# Mutating a helical minibinder against NrdR

The target was the transcriptional repressor NrdR from *Cupriavidus necator*, and the binder an 83-residue miniprotein. All structures and binding outcomes here were computed, not measured.

Target: MKCPFCGHSNTQVLDTRMSEDGDAVRRRRRCEACDRRFTTYERIELFFPAIVKKNGSRVDYTRAKLKDSMRLALRKRPVSAEAIDEAITRIEEKLLALGEKEIPSSQVGELVMRELRKLDKIAYIRFASVYRSFEDVSEFRDVLDEFAASTPRKG

Starting binder: SDDEEVIEKILELLIEMFENGKGSVKELIKFLRKAVKKYSISDEFIKKLKEKLREEAKKTPDEEFADFLYDAALVLSIYMFEF

Here is the predicted structure of the unmutated complex.
């Protein structure tokens, strides 16, 4: 570990402790060159797959974005914040279990719909109806019909 | 900035839609899909727009208008910017 004060490449670990939540290792370190002390933290880095949108762009998965979307879908519905968090945890477990570097956004949407169906049927219907309208093949045909509609027709 | 000008224009159009009785979720989806394509809207733009919609929804005493703005936020959340 490089010393933040003098740049020396070797530092000695003096103390190692686990955080209260068990999610980080706190280490007290001393530089072998300048003798200054500092603290480092080591965390498990969970590698969620990147989300590939339909336009081909890649975005990072974040819990906050998923939670925001589910809270909007469940607005005014009788579903506790705990139930929402538990549902998100189940989605994250499935994302991690895939072991993929990236997944299509549609796969995340399907996981969300599965959880919403368990939580509240009305929220599920709202989410699914919006989701399907963006994937509707008839939108593509409507665009094609617009180009064709420049020529008048007699019945 | 150009983003704020476009956001205000989109908000004005949404208000007009609601006032003219065209505030159904189906009409919202149709409008927002076209707006996203027309303006080549980025994820950062959508985040700003959602923030603005929520701000306006909190200000208004009209519960139906607030519901409409939150529905718009949900539509934006689903397809362009939250997954």
């Amino acid at each position: 570990m490089k010393c933040p004060f003098c740049g020396h490449s070797n530092t000695q670990v003096l103390d190692t402790r686990m955080s209260e939540d068990g999610d980080a290792v706190r280490r007290r370190r001393r530089c072998e060159a300048c003798d200054r002390r500092f603290t480092t933290y080591e965390r498990i880095e969970l590698f969620f797959p990147a989300i590939v949108k339909k336009n081909g762009s890649r975005v990072d998965y974040t819990r906050a974005k998923l939670k925001d979307s589910m809270r909007l879908a469940l607005r005014k519905r009788p579903v506790s914040a705990e139930a929402i968090d538990e549902a998100i945890t189940r989605i994250e477990e499935k994302l991690l279990a895939l072991g993929e570097k990236e997944i299509p956004s549609s796969q995340v949407g399907e996981l969300v719909m599965r959880e919403l169906r368990k939580l509240d049927k009305i929220a599920y219907i709202r989410f699914a109806s919006v989701y399907r309208s963006f994937e509707d093949v008839s939108e593509f045909r409507d665009v094609l019909d617009e180009f064709a509609a420049s020529t008048p027709r007699k019945g | 900035s150009d983003d704020e000008e476009v956001i205000e224009k989109i908000l004005e159009l949404l208000i007009e839609m609601f006032e003219n009785g065209k505030g159904s979720v189906k009409e919202l989806i149709k409008f927002l899909r076209k707006a996203v394509k027309k303006y080549s809207i980025s994820d950062e733009f959508i985040k700003k727009l959602k923030e603005k919609l929520r701000e306006e929804a909190k200000k208004t005493p009209d519960e139906e208008f607030a519901d409409f703005l939150y529905d718009a936020a949900l539509v934006l959340s689903i397809y362009m910017f939250e997954f």

The modelled site combined a hydrophobic surface (target L72, A73, F127, V130, Y131 and F134) with charged residues (target K53, D68, R75, K76 and R126). The binder's fourth helix supplied most contacts, assisted by its second and third. Each candidate was made from, and compared with, the best design so far.

## K50R/I78V/F83Y

This candidate underperformed in silico. Binder R50 kept the salt bridge to target D68, V78 retained its hydrophobic partners, and Y83 reached target K54 and F134. However, the binder moved, separating its R54 from target D68 and its I29 from target V130, which may have outweighed the gains.

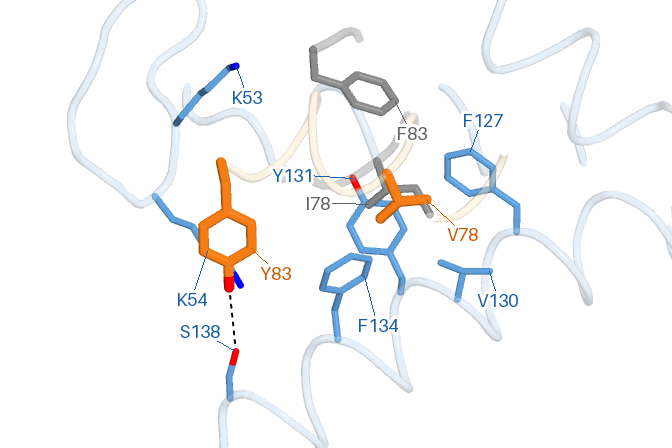
F83Y and I78V near target K54, Y131 and F134, with the old binder overlaid on the new pose (old side chains gray, new orange, target blue). Dashes in these pictures mark polar contacts in a single prediction; the text follows the consensus of the predictions, so the two can differ.

## R33E/K37H

The predicted effect was neutral, and neither mutation was kept. In helix 2, binder position 33 traded contact with target F134 for a salt bridge to target R141, perhaps an even exchange. Position 37 had no lasting partner either way.

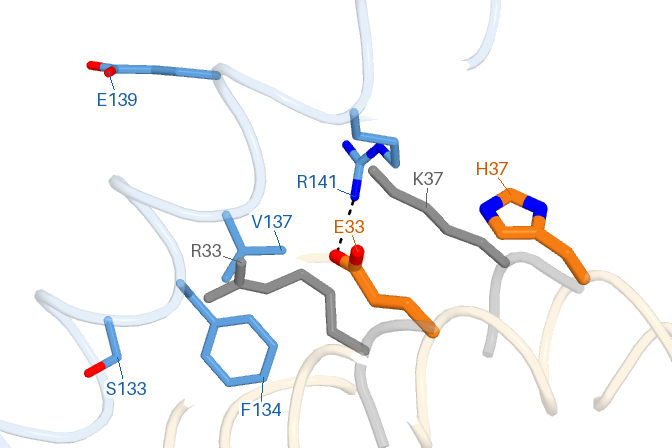
R33E and K37H with target F134 and R141.

## Y70T/L74E/F83L

Binding was predicted to weaken greatly, and no reliable pose emerged. Binder Y70 had rested against target R75, and L74 against target L72 and A73. Burying glutamate on that nonpolar patch would plausibly be costly, although the shortened position 70 or the terminal leucine could have contributed.

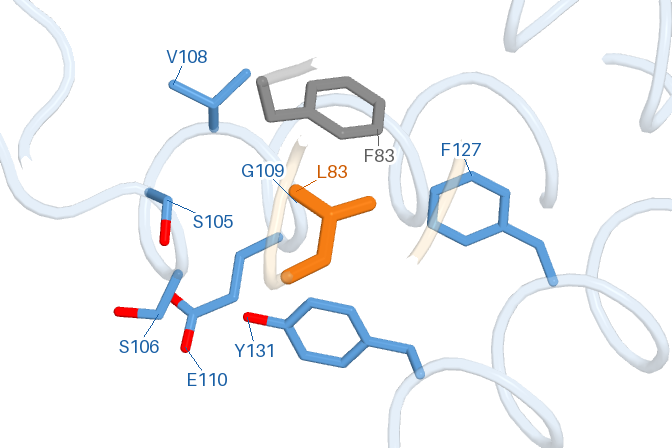
F83L overlaid on the earlier pose, near target S105, V108 and F127.

## E44K/A73M/F83Q

The modelled interaction became much weaker. Binder M73 still met target L72, Q83 formed a backbone hydrogen bond with target K54, and position 44 stayed unengaged. The bulkier methionine may have displaced the binder, whose I29 and Y79 both left target F134.

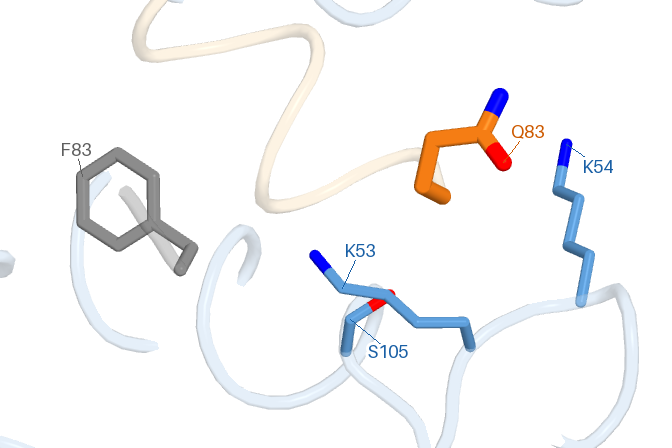
F83Q near target K53, K54 and S105, with the old binder overlaid on the new pose.

## L74K/F83L

These mutations were predicted to be strongly deleterious, leaving the binder's placement uncertain. With either charge at binder position 74 now faring badly, target L72 and A73 seemed to need a nonpolar partner. Both candidates also carried F83L, however, so the cause was not isolated.

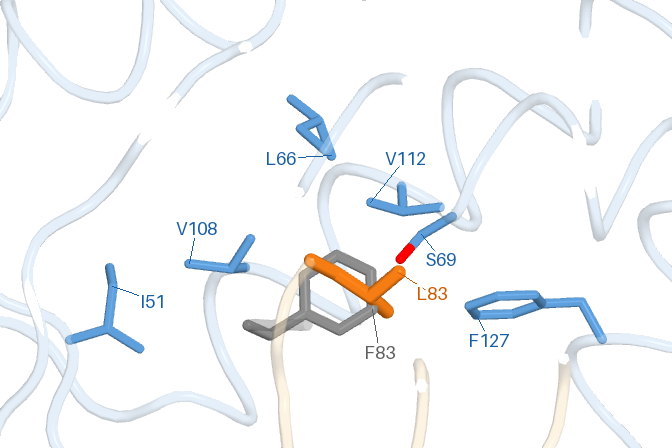
F83L with target I51, L66, V108 and F127.

## E82V/F83Q

This pair was predicted to strengthen binding greatly and became the best design so far. Binder E82 had lacked a stable partner, whereas V82 lay against target Y131 and F134, aromatic rings well suited to a nonpolar neighbour. Q83 hydrogen-bonded with target K54 and S105 through backbone atoms.

The binder also resettled, bringing its F81 against target G109 and V112 and into a backbone hydrogen bond with target S106. The two mutations probably helped seat the whole C-terminus, though their shares could not be separated.

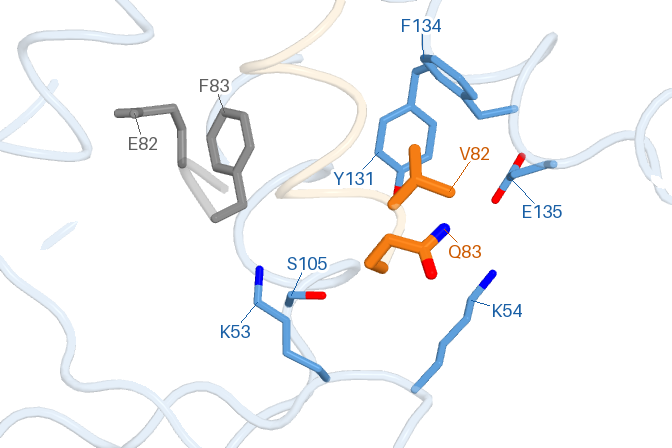
E82V and F83Q near target K54, S105, Y131 and F134, with the old binder overlaid on the new pose.

## I78L/M80L

The predicted effect was strongly negative. Binder L78 still touched target F127 and V130 but lost Y131, while L80 preserved the backbone hydrogen bond to target K53. Binder F81 moved away from target S106, G109 and V112. Leucine branches farther from the backbone than isoleucine, which may have spoiled the fit.

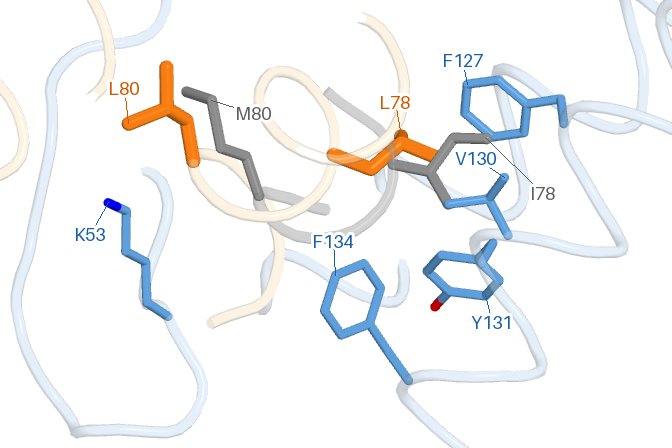
I78L and M80L with target K53, F127, V130 and Y131.

## L74I/Q83I

The candidate underperformed badly in silico. Binder I74 held target L72 but lost A73, suggesting that shape mattered here as well as hydrophobicity. I83 exchanged the hydrogen bonds to target K54 and S105 for contact with F134, and binder F81 lost its backbone anchoring.

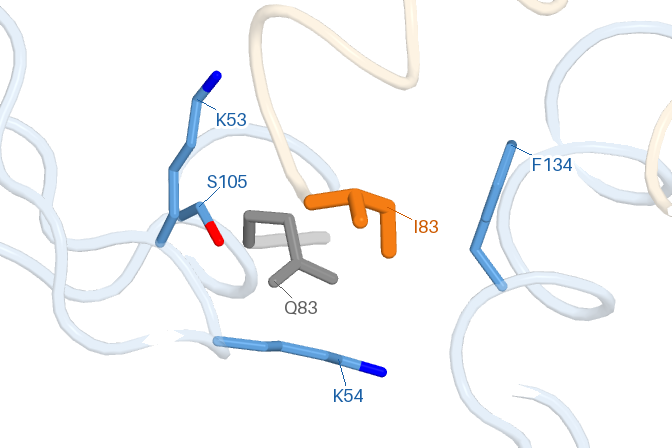
Q83I with target K54, S105 and F134.

## R33M/K50R

Predicted binding weakened. Binder M33 stayed against target F134, but could not replace arginine's hydrogen bond to the target S133 backbone. R50 only grazed target D68, giving up lysine's salt bridge despite having the same charge.

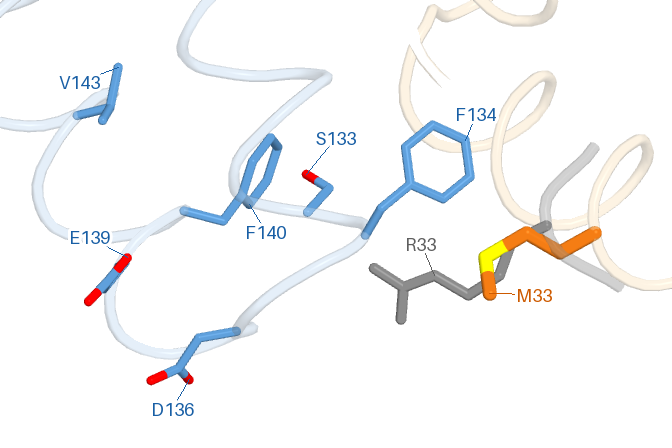
R33M beside target S133 and F134.

## K50E/D67L

The modelled interaction weakened sharply, with no dependable binding arrangement. Binder K50 had paired with target D68, and binder D67 with target R75 and K76. Reversing one charge and removing the other probably undid that complementarity.

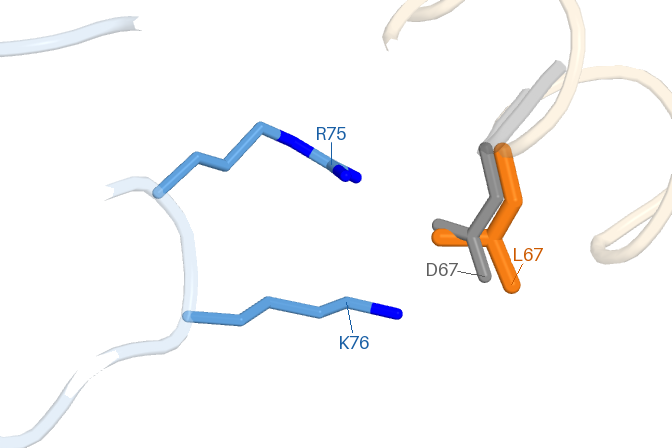
D67L overlaid on the earlier pose, near target R75 and K76.

## D3E/Y79L

Predicted binding was essentially unchanged, so neither mutation was retained. Binder position 3, in helix 1, remained outside the interface. L79 touched target F134 as tyrosine had, suggesting that this contact did not require an aromatic ring.

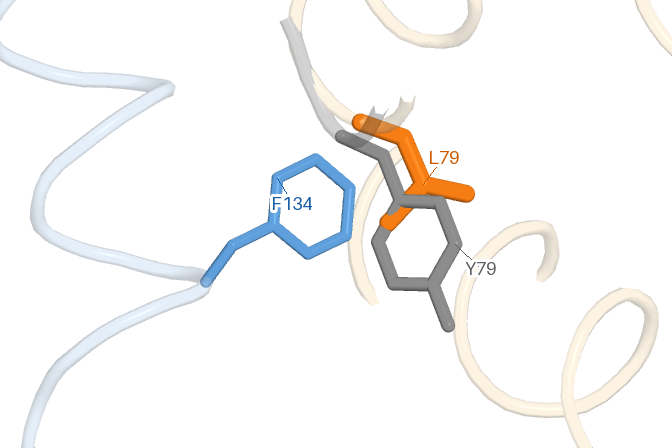
Y79L beside target F134.

## K50A/Q83D

This combination was predicted to be highly deleterious. Binder A50 could not bridge to target D68, and binder R54 lost its bridge there too as the complex rearranged. D83 lay against target F134, an unpromising setting for a carboxylate, without glutamine's backbone hydrogen bonds.

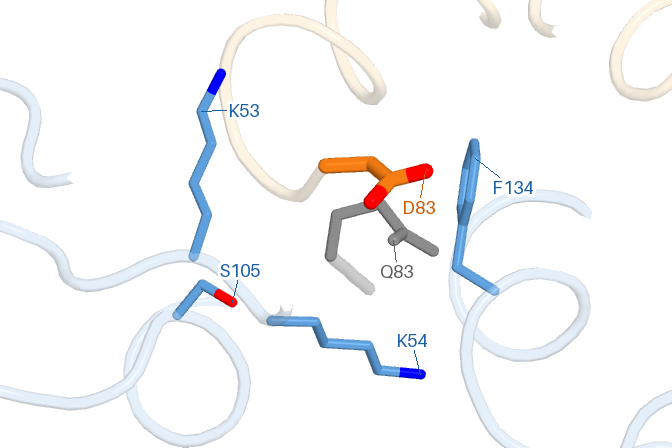
Q83D with target K54, S105 and F134.

## K26R/R33S/I78L

Binding was predicted to become much weaker. Binder R26 merely brushed target V137, and the short S33 lost the hydrogen bond to target S133 and most contact with F134. L78 again missed target Y131, while binder V75 left target V130, suggesting a looser hydrophobic centre.

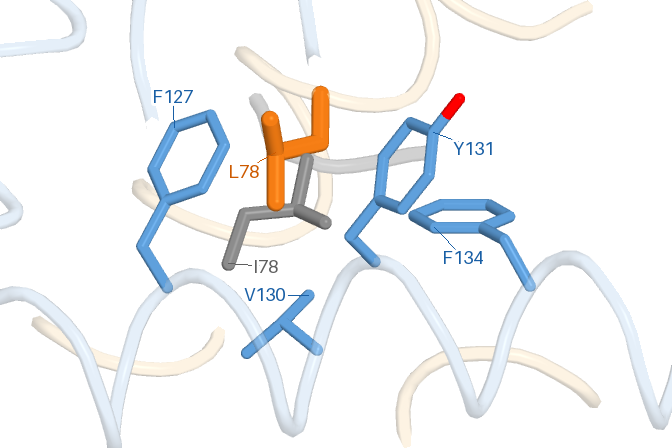
I78L with target F127, V130 and Y131.

## D2W/K38R/K50P

The predicted effect was large and negative. Binder positions 2 and 38 had no persistent partners before or after. P50 removed the salt bridge to target D68, and because proline lacks a backbone NH, it may also have distorted helix 3.

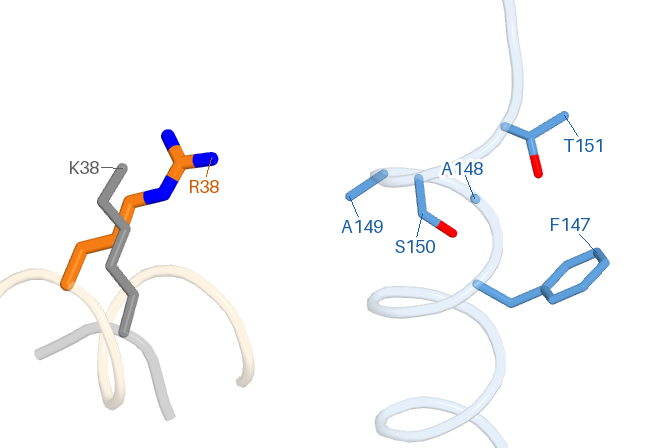
K38R with target residues F147 to T151.

## K26R/K47E/F81W

This candidate outperformed in silico and became the best design so far. Binder W81 gave up phenylalanine's contacts with target V112, F127 and Y131 but reached I51, K65 and L66. It kept the backbone bonds to target S105 and S106 and added a hydrogen bond to S69, something an indole NH can offer and a phenyl ring cannot.

Binder R26 had no regular partner, and E47 sat near the like-charged target D68. Tryptophan was therefore the likeliest source of the gain, though it was never tested alone.

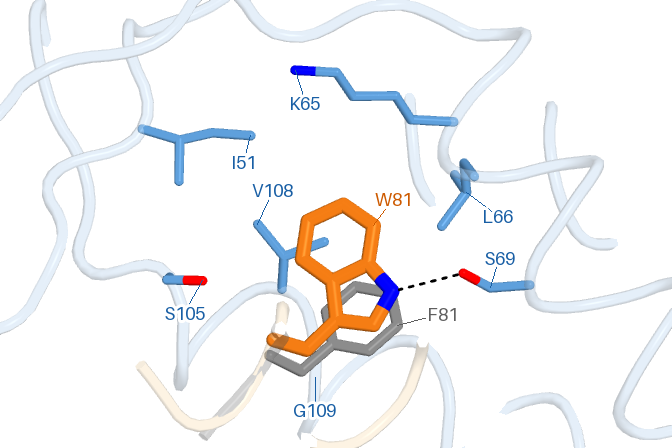
F81W among target I51, K65, L66, S69 and V108.

## K30R/I78L

The modelled interaction was far weaker. Binder position 30 stayed clear of the target, while L78 once more lost target Y131, and binder I29 and V75 both let go of target V130. With so mild a companion mutation, this was the clearest suggestion that leucine fitted poorly at 78.

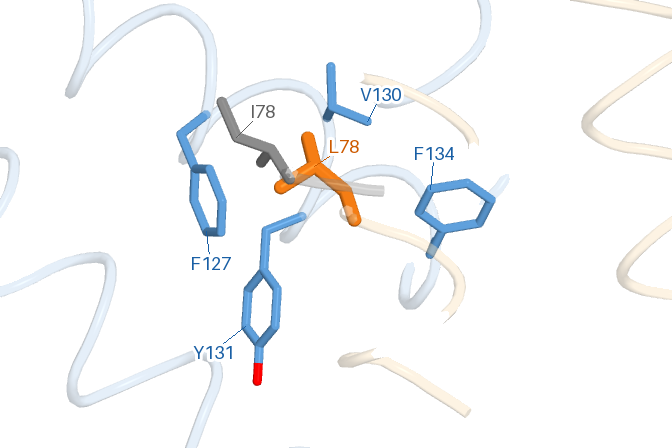
I78L beside target V130, Y131 and F134.

## I29T/I78L

These changes were predicted to weaken binding severely. The smaller, more polar binder T29 kept target S133 and F134 but lost V130. L78 again lacked target Y131, and binder M80 lost its backbone hydrogen bonds to target K53 and S105.

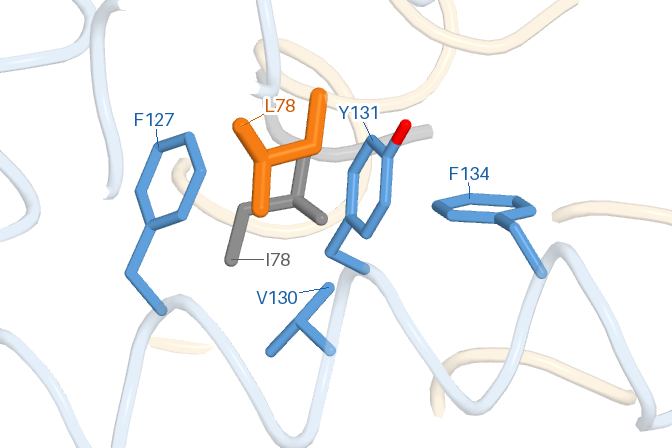
I78L near target F127, V130 and Y131.

## E47Q/K50H/V82R

The predicted effect was negative. Binder Q47 removed the like-charge pairing with target D68, but H50 replaced the D68 salt bridge with contact against target L72. R82 still met target Y131 and F134, while bringing positive charge near target K54. The lost bridge and new repulsion may both have counted.

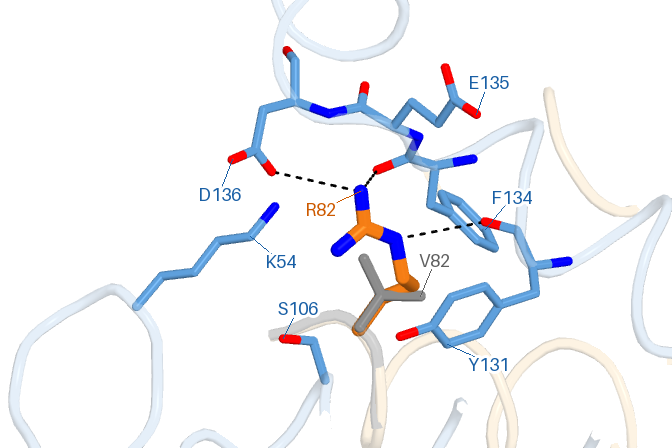
V82R with target K54, Y131, F134 and E135.

## The final design

The best design overall carried K26R/K47E/F81W/E82V/F83Q. It was predicted to bind far more strongly than the start, with a confidently modelled interface.

Final binder: SDDEEVIEKILELLIEMFENGKGSVRELIKFLRKAVKKYSISDEFIEKLKEKLREEAKKTPDEEFADFLYDAALVLSIYMWVQ

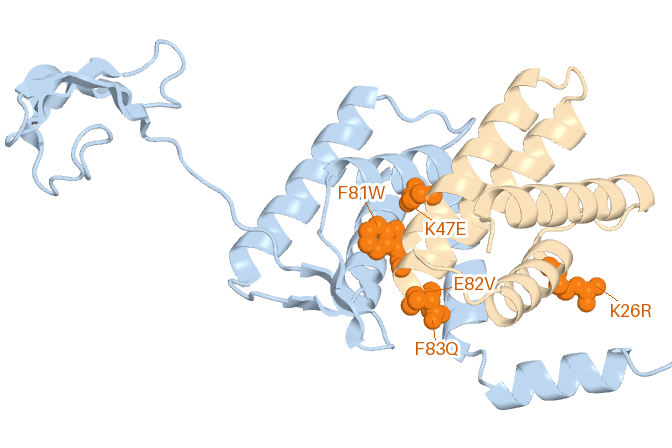
The final complex, with the target pale blue, the binder pale orange and side chains changed from the start as orange spheres.

## What this target wants from a binder

The predictions favored a closely fitted hydrophobic centre: binder L74 against target L72 and A73, I78 against target F127, V130 and Y131, and I29 and V75 against target V130 and F134. At the binder's C-terminus, they favored tryptophan at 81 near target L66 and S69, a small nonpolar residue at 82, and glutamine at 83, whose backbone met target K54.

Around this centre, the favored designs kept complementary charges: binder K50 and R54 for target D68, D43 for K53, E63 for K76, D67 for R75 and K76, and D71 for R126. Of these binder positions, only 50 and 67 were varied. Positions 33 and 79 tolerated glutamate and leucine, respectively.

The predictions argued against charge at binder position 74, leucine at 78 and replacing K50. Because mutations always came in groups, these preferences remain inferences, but even conservative substitutions deserve caution at this interface.